Designing a minibinder against a GntR-type helix-turn-helix protein

A phenylalanine sits on a short strand of the target, an HTH gntR-type domain-containing protein from Actinomycetes. Close by in sequence are an arginine, a tyrosine and a tail containing prolines and glutamates.

Target sequence: MNFQPDAEIDHEGPVTPYQQLAGILRARIKRGDWQPNRAISSETQLVQQYGLARTTVRRAIAVLVEEGLVFTVPQRGTYVAPQPEGSDGE

Starting binder, a helical protein of 89 residues: SEEERRQRRRRSMGRKWAEFRRNLIRPGESDESLANFIEGFHEYLMRMPDLAMAMAAADGVLAQFRAEGASPELLAMLEEIRRALRAKQ

Here is the predicted structure of the unmutated complex.
């Protein structure tokens, strides 16, 4: 899914809110919205920003964790992992 | 060549990991906070498909913590990551 980093959640479309949020956060990470070695927005901040249930936000983060894009740190938050440049190139 | 692309990607990831760890330990950060970081880092590296890259990242973070005078307990946690990664090979 190709989401814009500033997209809003579409509650009426075929893509679930958690998949949309995962796509949006992926785009924001690629754009550099969060510095390496710093946590992304907290679950509470994401709930407030996107108007989604906490469980939905957690599912979106879990997608990013499974992809290796982020990792969670107890009591410190969710960190962006270093990403290879041009990993999709030949 | 494909090998040249692989080497370029490896160098880029090395630079990204070096940048990542440069400000990892903040002034006045507690051992508890750093231990929490190491626990999350451990889980992340165990999920990496590229074990050589995971080992290199673990080595780099260990070297950084050692250079900054981290407690023996924190260093032991990082060594545990290296041991766990070797067990996967």
């Amino acid at each position: 899914m190709n989401f814009q980093p500033d997209a809003e959640i579409d509650h009426e479309g075929p893509v679930t809110p958690y998949q949309q949020l995962a796509g949006i956060l992926r785009a924001r990470i690629k754009r550099g919205d969060w510095q390496p070695n710093r946590a992304i927005s907290s679950e509470t901040q994401l709930v407030q920003q996107y108007g989604l249930a906490r469980t939905t936000v957690r599912r979106a983060i879990a997608v990013l964790v499974e992809e290796g894009l982020v990792f969670t740190v107890p009591q410190r938050g969710t960190y962006v992992a270093p990403q290879p440049e041009g990993s999709d190139g030949e | 060549s494909e090998e040249e692309r692989r080497q370029r990607r490896r160098r880029s990831m090395g630079r990204k990991w070096a940048e990542f760890r440069r400000n990892l330990i903040r002034p006045g950060e507690s051992d508890e906070s750093l231990a929490n970081f190491i626990e999350g880092f451990h889980e992340y590296l165990m999920r990496m498909p590229d074990l050589a890259m995971a080992m290199a990242a673990a080595d780099g973070v260990l070297a950084q913590f050692r250079a900054e005078g981290a407690s023996p307990e924190l260093l032991a946690m990082l060594e545990e990551i290296r041991r766990a990664l070797r067990a996967k090979q």

All structures and outcomes here are computed, and none has been checked by experiment. Each variant is built on and compared with the template, meaning the best design so far. Mutations are always in the binder, and target residues are identified as such.

1. S33D and Y44G, both in helix 2, leave the score about level. Neither this variant nor the starting design docks in a reliable orientation, so there are no contacts to compare. The starting design remains the template.

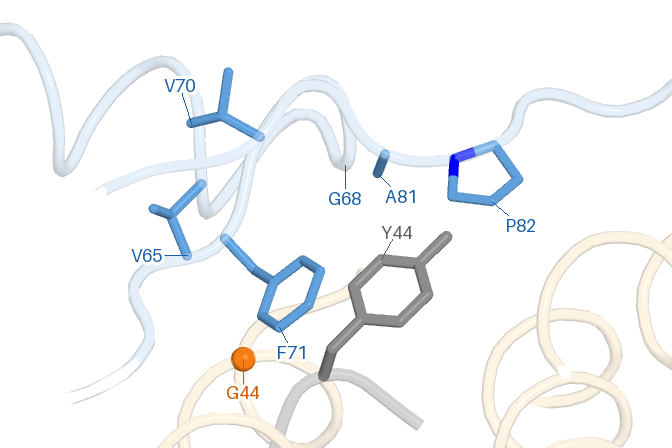
Y44G near target G68, F71 and A81, with the old side chain gray, the new one orange and target residues blue. In every panel, a dashed line is a polar contact in that particular model; the text follows the consensus of the predictions, so the two can differ.

2. With K16R, F20W and F37I, the modelled interface improves greatly. A defined complex appears, in which R16 of helix 1 forms a salt bridge with target E85 and W20 lies against target P36, F71 and P82. In helix 2, I37 meets target V73 and R76. A broad indole suits proline and phenylalanine rings, though the credit cannot yet be divided. This becomes the template.

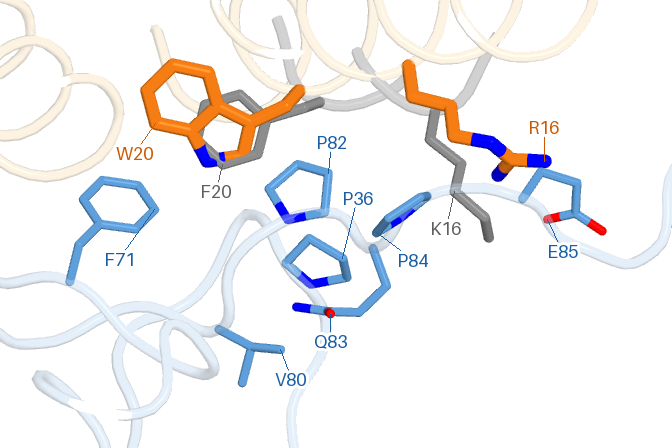
F20W and K16R with target P36, F71, P82 and E85.

3. The variant carrying S33G and N36D is far inferior by the score. In the template, S33 hydrogen-bonds to target R76 and N36 rests on target P74; now no dependable binding mode is found. Glycine removes the hydroxyl and may loosen helix 2, but either mutation could be responsible.

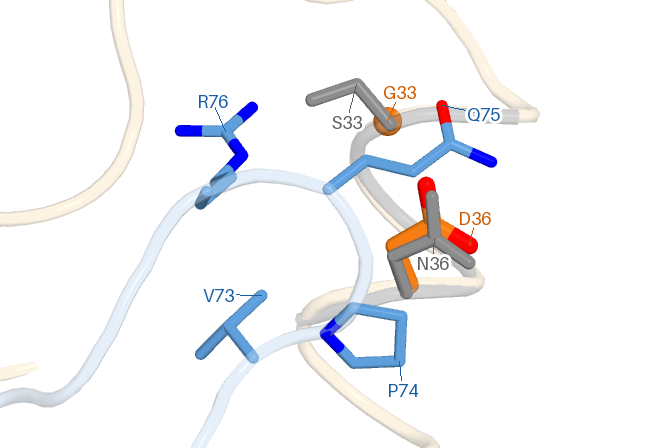
N36D and S33G beside target P74 and R76.

4. R8M and E29Q are predicted to be very harmful. R8 has no lasting target contact, whereas E29, in a loop, pairs with target R76. Glutamine keeps the shape but drops the charge, which may be why the docking becomes uncertain.

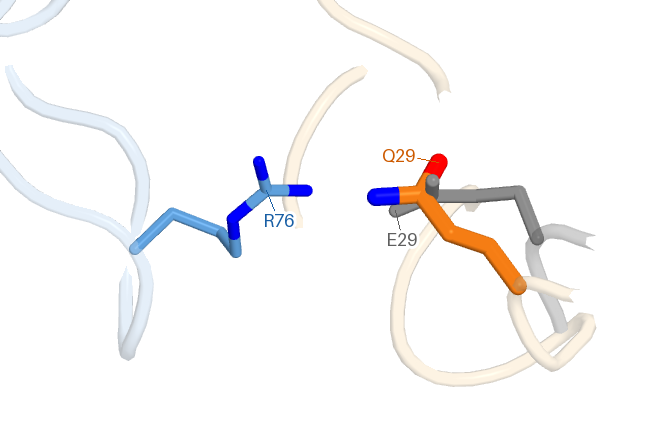
E29Q and target R76.

5. The modelled interface deteriorates with W20F and N36L. F20 keeps the tryptophan's partners and adds target N37, and L36 adds target Q75 to P74, but binder L24 loses target R76. Touching more residues need not mean fitting better: the smaller ring may fill its place less well, or leucine may suit its polar surroundings poorly.

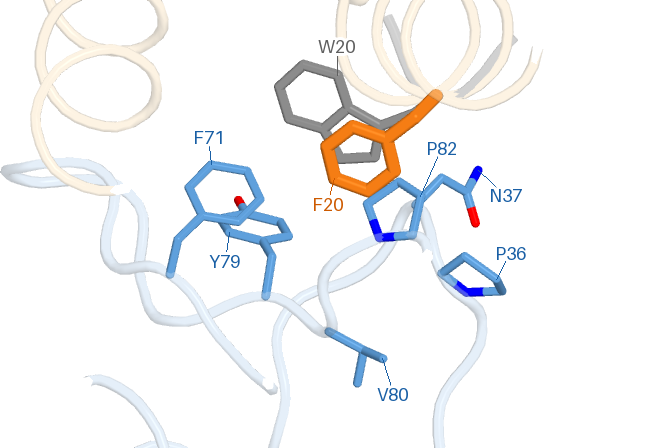
W20F among target P36, N37, F71 and P82.

6. S12A, E29H and N36H together prove far inferior by the score. The template's S12 only grazes target E85, while E29 and N36 engage target R76 and P74. The variant has no trustworthy placement, and removal of the E29 charge is again a suspect.

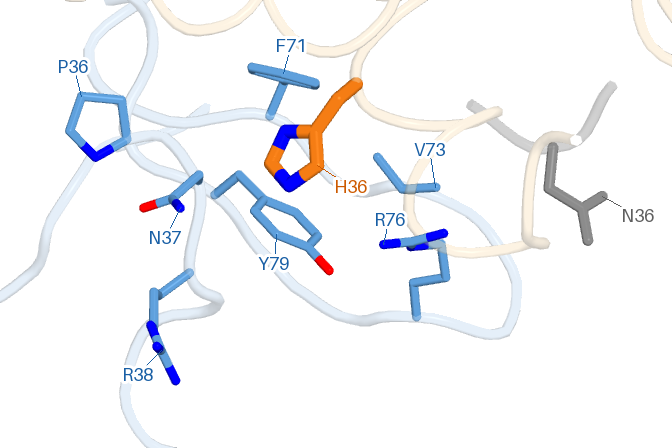
N36H near target V73 and R76, with the variant superimposed on the template's pose.

7. R16N with E39I is predicted to be harmful. N16 hydrogen-bonds to the backbone of target Q83 but gives up arginine's packing and salt bridge with target E85. I39 touches target P74, just as E39 does. Elsewhere, W17 loses target F71 and A81, and L24 loses target R76. A short, neutral side chain at 16 probably holds the acidic tail less well.

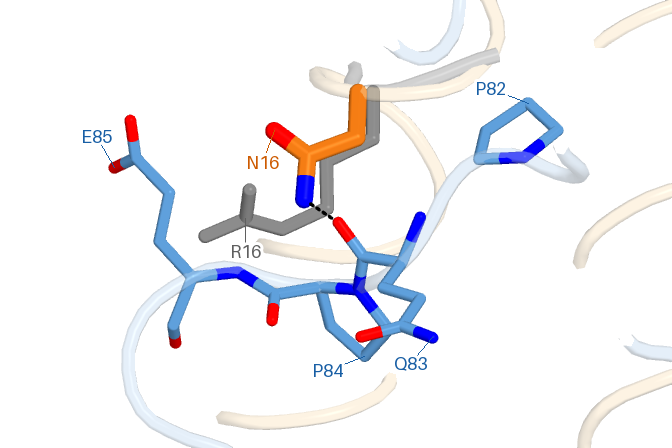
R16N alongside target Q83 and E85.

8. On introducing M13L and A57I, the modelled interface deteriorates sharply and the binder's position becomes unclear. In the template, M13 leans on target P84, and A57 in helix 3 has no regular target partner. A bulky, branched residue at 57 might disturb the binder's own fold, though this pair cannot show that.

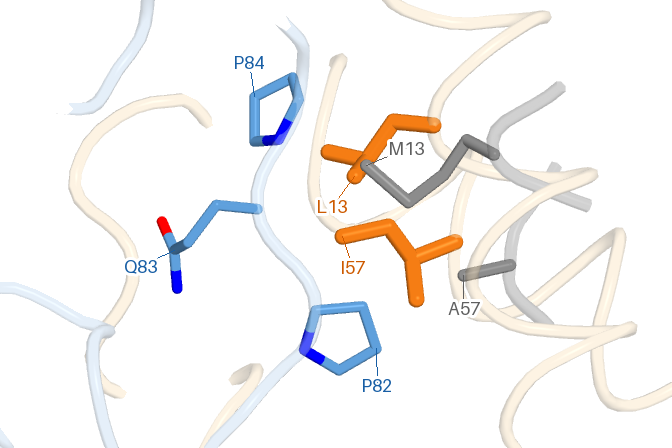
M13L and A57I, with target P82, Q83 and P84.

9. R8A, W17E and N23H give a far inferior score, with no settled complex. R8 contributes no stable contact and N23 only brushes target N37, but W17 covers target F71, A81 and P82. Placing a carboxylate on that nonpolar patch is the likeliest cause.

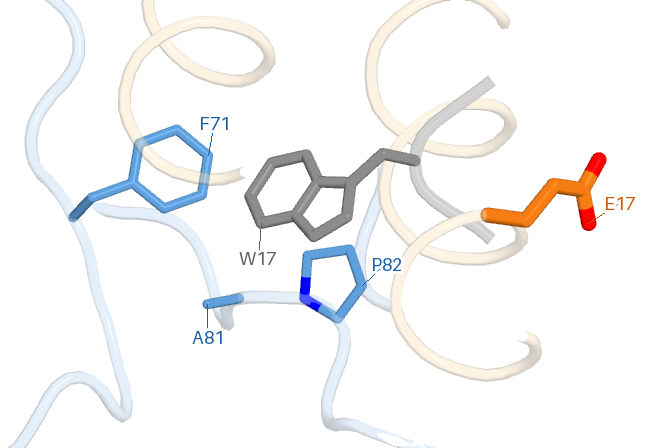
W17E by target F71, A81 and P82, overlaid on the template's pose.

10. F41Y and Y44A are predicted to do great harm. F41 only skims target F71, while Y44 lies against target G68, F71 and A81 and hydrogen-bonds to the G68 backbone. Alanine offers neither ring nor hydroxyl, a plausible reason why the binder no longer docks convincingly.

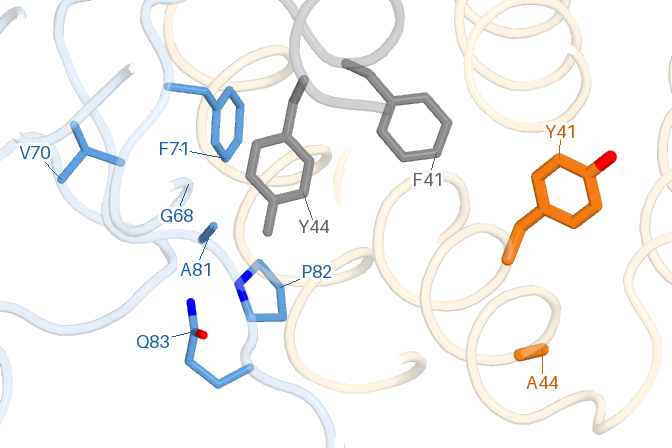
Y44A and F41Y near target G68, F71 and A81, shown in the template's pose.

11. Combining R26Y with E29Q makes the modelled interface deteriorate severely. R26 has no persistent target contact, and E29 again loses the charge that pairs with target R76. Every replacement of E29 so far coincides with uncertain docking, although none is made alone.

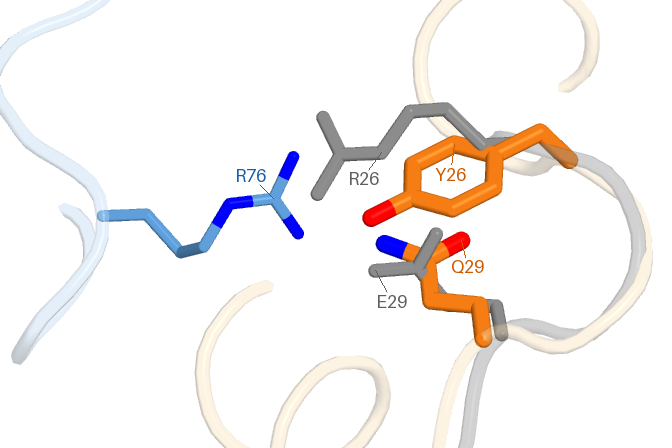
E29Q and R26Y, with target R76.

12. R26Y, I37L and R47N are far inferior by the score, leaving no credible pose. In the template, I37 contacts target V73 and R76, and R47 in helix 2 lies on target V65 and forms a salt bridge with target E66. The altered shape at 37 or lost charge at 47 could matter, as could R26Y, which also appears in variant 11.

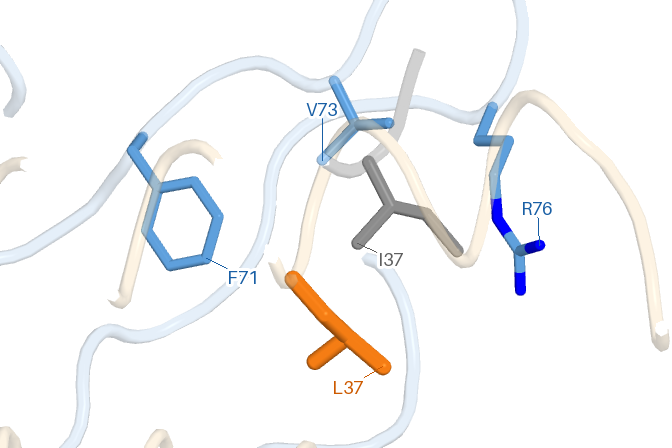
I37L near target F71, V73 and R76, placed on the template's pose.

13. R10I and N36D are predicted to be helpful. Position 10 makes no steady target contact either way, while position 36 trades packing on target P74 for a salt bridge with target R76. Binder R9 gains target P84, and L24 lets go of target R76 and Y79. The new charge pair probably drives the gain, which casts suspicion on S33G in variant 3. This is the new template.

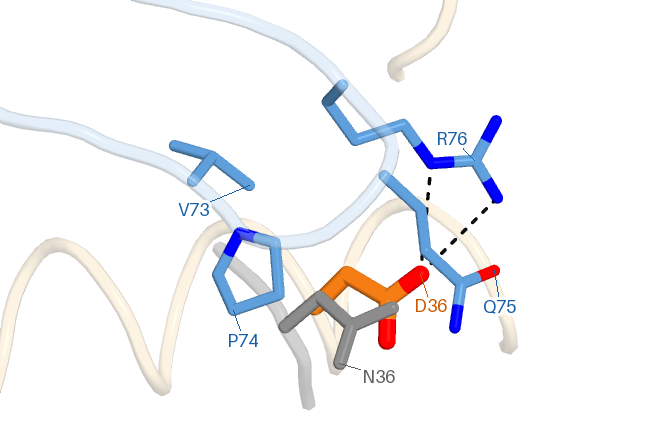
N36D with target P74 and R76.

14. The modelled interface improves with M13L and R21F. L13 keeps methionine's contact with target P84 and adds target Q83; position 21 has no steady partner before or after. W20 now reaches target Y79 and hydrogen-bonds to the target V80 backbone, although the salt bridges from R15 to target E85 and R47 to target E66 disappear. Leucine seems to fit the tail, making A57I the likelier problem in variant 8. Both mutations join the template.

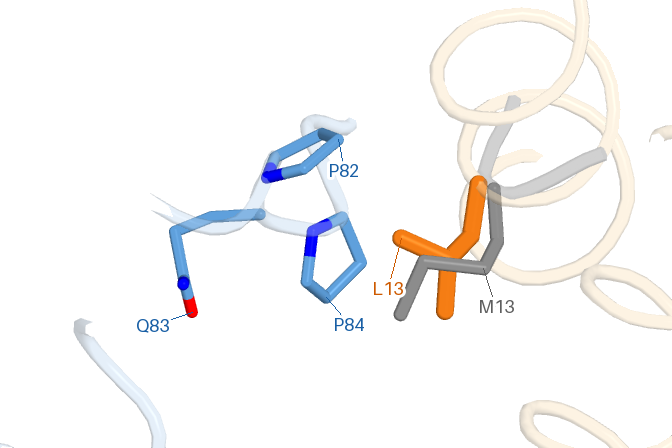
M13L against target P82, Q83 and P84.

15. G14A, S33M and G60A are predicted to be harmless, with no clear gain. Positions 14 and 60 stay out of contact, and M33 packs against target R76 in place of serine's hydrogen bond. I37 gains target V73 while L24 loses target N37. The hydroxyl at 33 thus appears replaceable. The template stays.

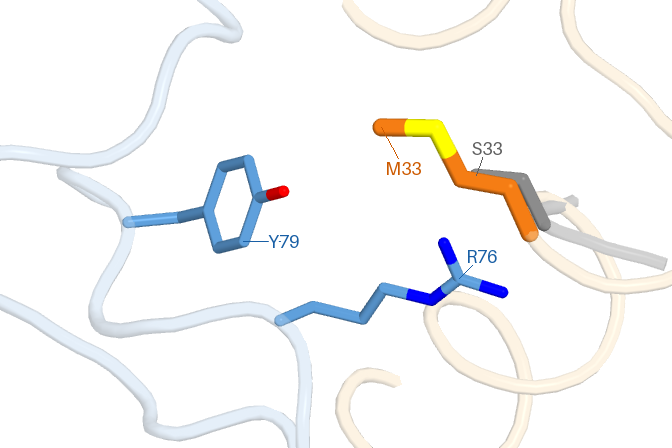
S33M near target R76 and Y79.

16. After A52E in helix 3 and P72E in helix 4, the score is essentially unchanged. Neither position holds a target contact before or after, so the added charges presumably find no partner there. They are not kept.

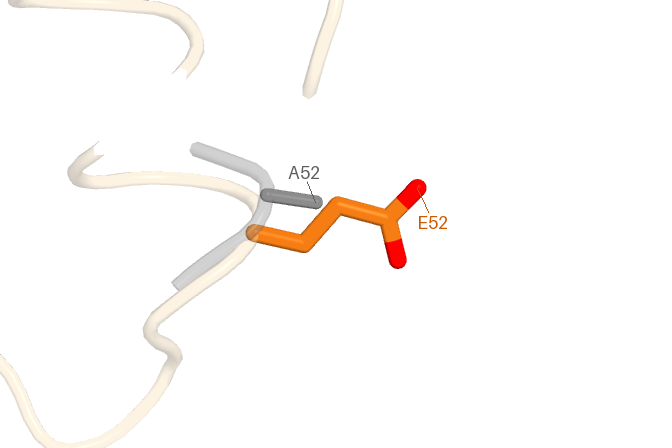
A52E, with no target residue near enough to draw.

17. R8S, W17V and M53Y are far inferior by the score. V17 retains target P82 but loses F71 and A81, position 53 gives up a faint contact with target P84, and position 8 remains unengaged. The binder shifts: L24 gains target F71, R76 and Y79, while S12, L13 and R16 lose contacts along the target's tail. Valine is probably too small to replace the indole.

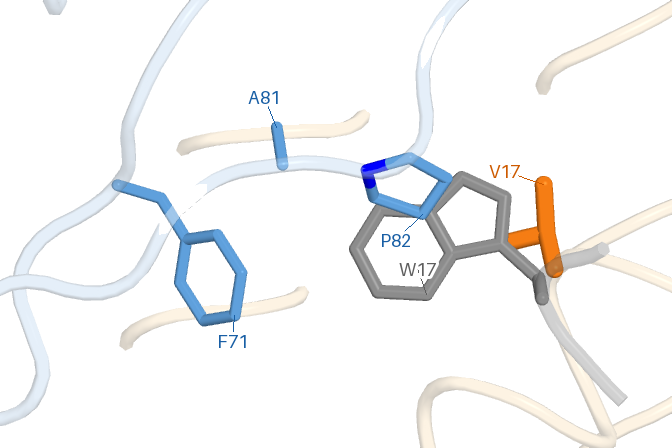
W17V with target F71, A81 and P82.

18. With W17F and G40M, the modelled interface deteriorates greatly. Even the aromatic F17 keeps only target P82. M40 presses on target F71 and P74, where glycine lightly touches the strand, and may wedge the partners apart. Tail contacts are again lost, and binder R26 comes close to the like-charged target R76. Either mutation could be at fault.

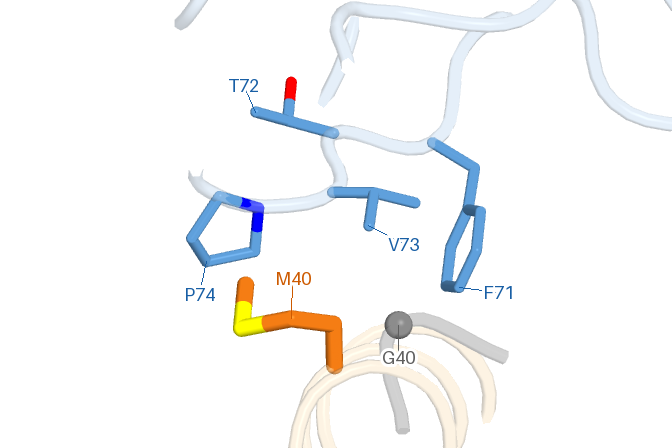
G40M beside target F71, T72, V73 and P74.

19. R8N, L13W and M53L are predicted to be strongly harmful. W13 adds target P82 to leucine's contacts, position 53 loses its slight touch on target P84, and position 8 still has no partner. S12 loses its hydrogen bond to target E85, and D36 parts from target R76, although E29 pairs with that arginine instead. The larger ring may push the binder out of register.

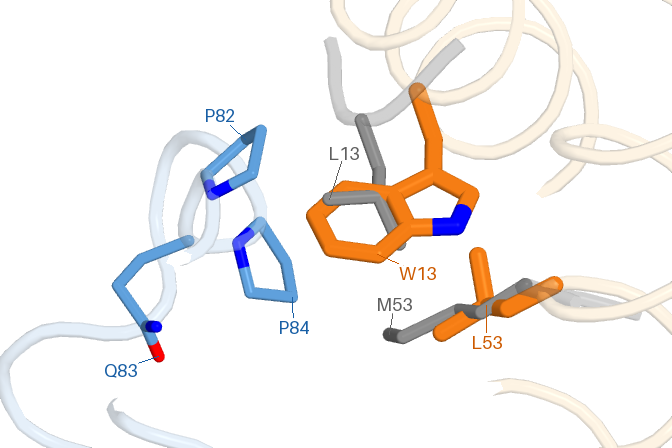
L13W and M53L by target P82, Q83 and P84.

The best design overall is variant 14, carrying R10I, M13L, K16R, F20W, R21F, N36D and F37I. Its modelled interface is confident and far superior to the start.

Final sequence: SEEERRQRRIRSLGRRWAEWFRNLIRPGESDESLADIIEGFHEYLMRMPDLAMAMAAADGVLAQFRAEGASPELLAMLEEIRRALRAKQ

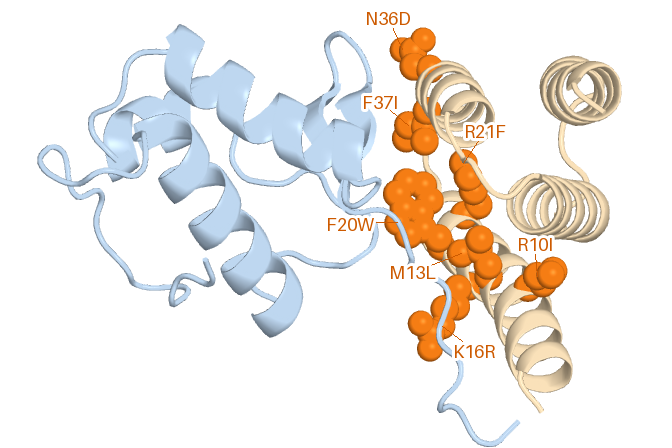
The final complex, with the target pale blue, the binder pale orange and side chains that differ from the start as orange spheres.

The predictions favor large aromatic side chains around target F71. Binder W17 covers target F71, A81 and P82; W20 spans target N37, F71, Y79 and P82 and hydrogen-bonds to the backbones of target P36 and V80; and Y44 adds a ring and a hydrogen bond at target G68. Along the target's Q83 to E85 tail, they favor serine at binder position 12, a medium-sized nonpolar residue at 13 and arginine at 16. Target R76 is best met by a carboxylate at 36, with serine or methionine at 33, while binder N23 and L24 hold the edge at target N37.

The predictions argue against shrinking the aromatic residues, putting an acid at 17 or glycine at 33, and adding bulk at 13, 40 or 57. They also caution against removing the E29 charge, even though its salt bridge is not a steady part of the final interface. Since every variant combines mutations, each of these preferences for a single position remains an inference.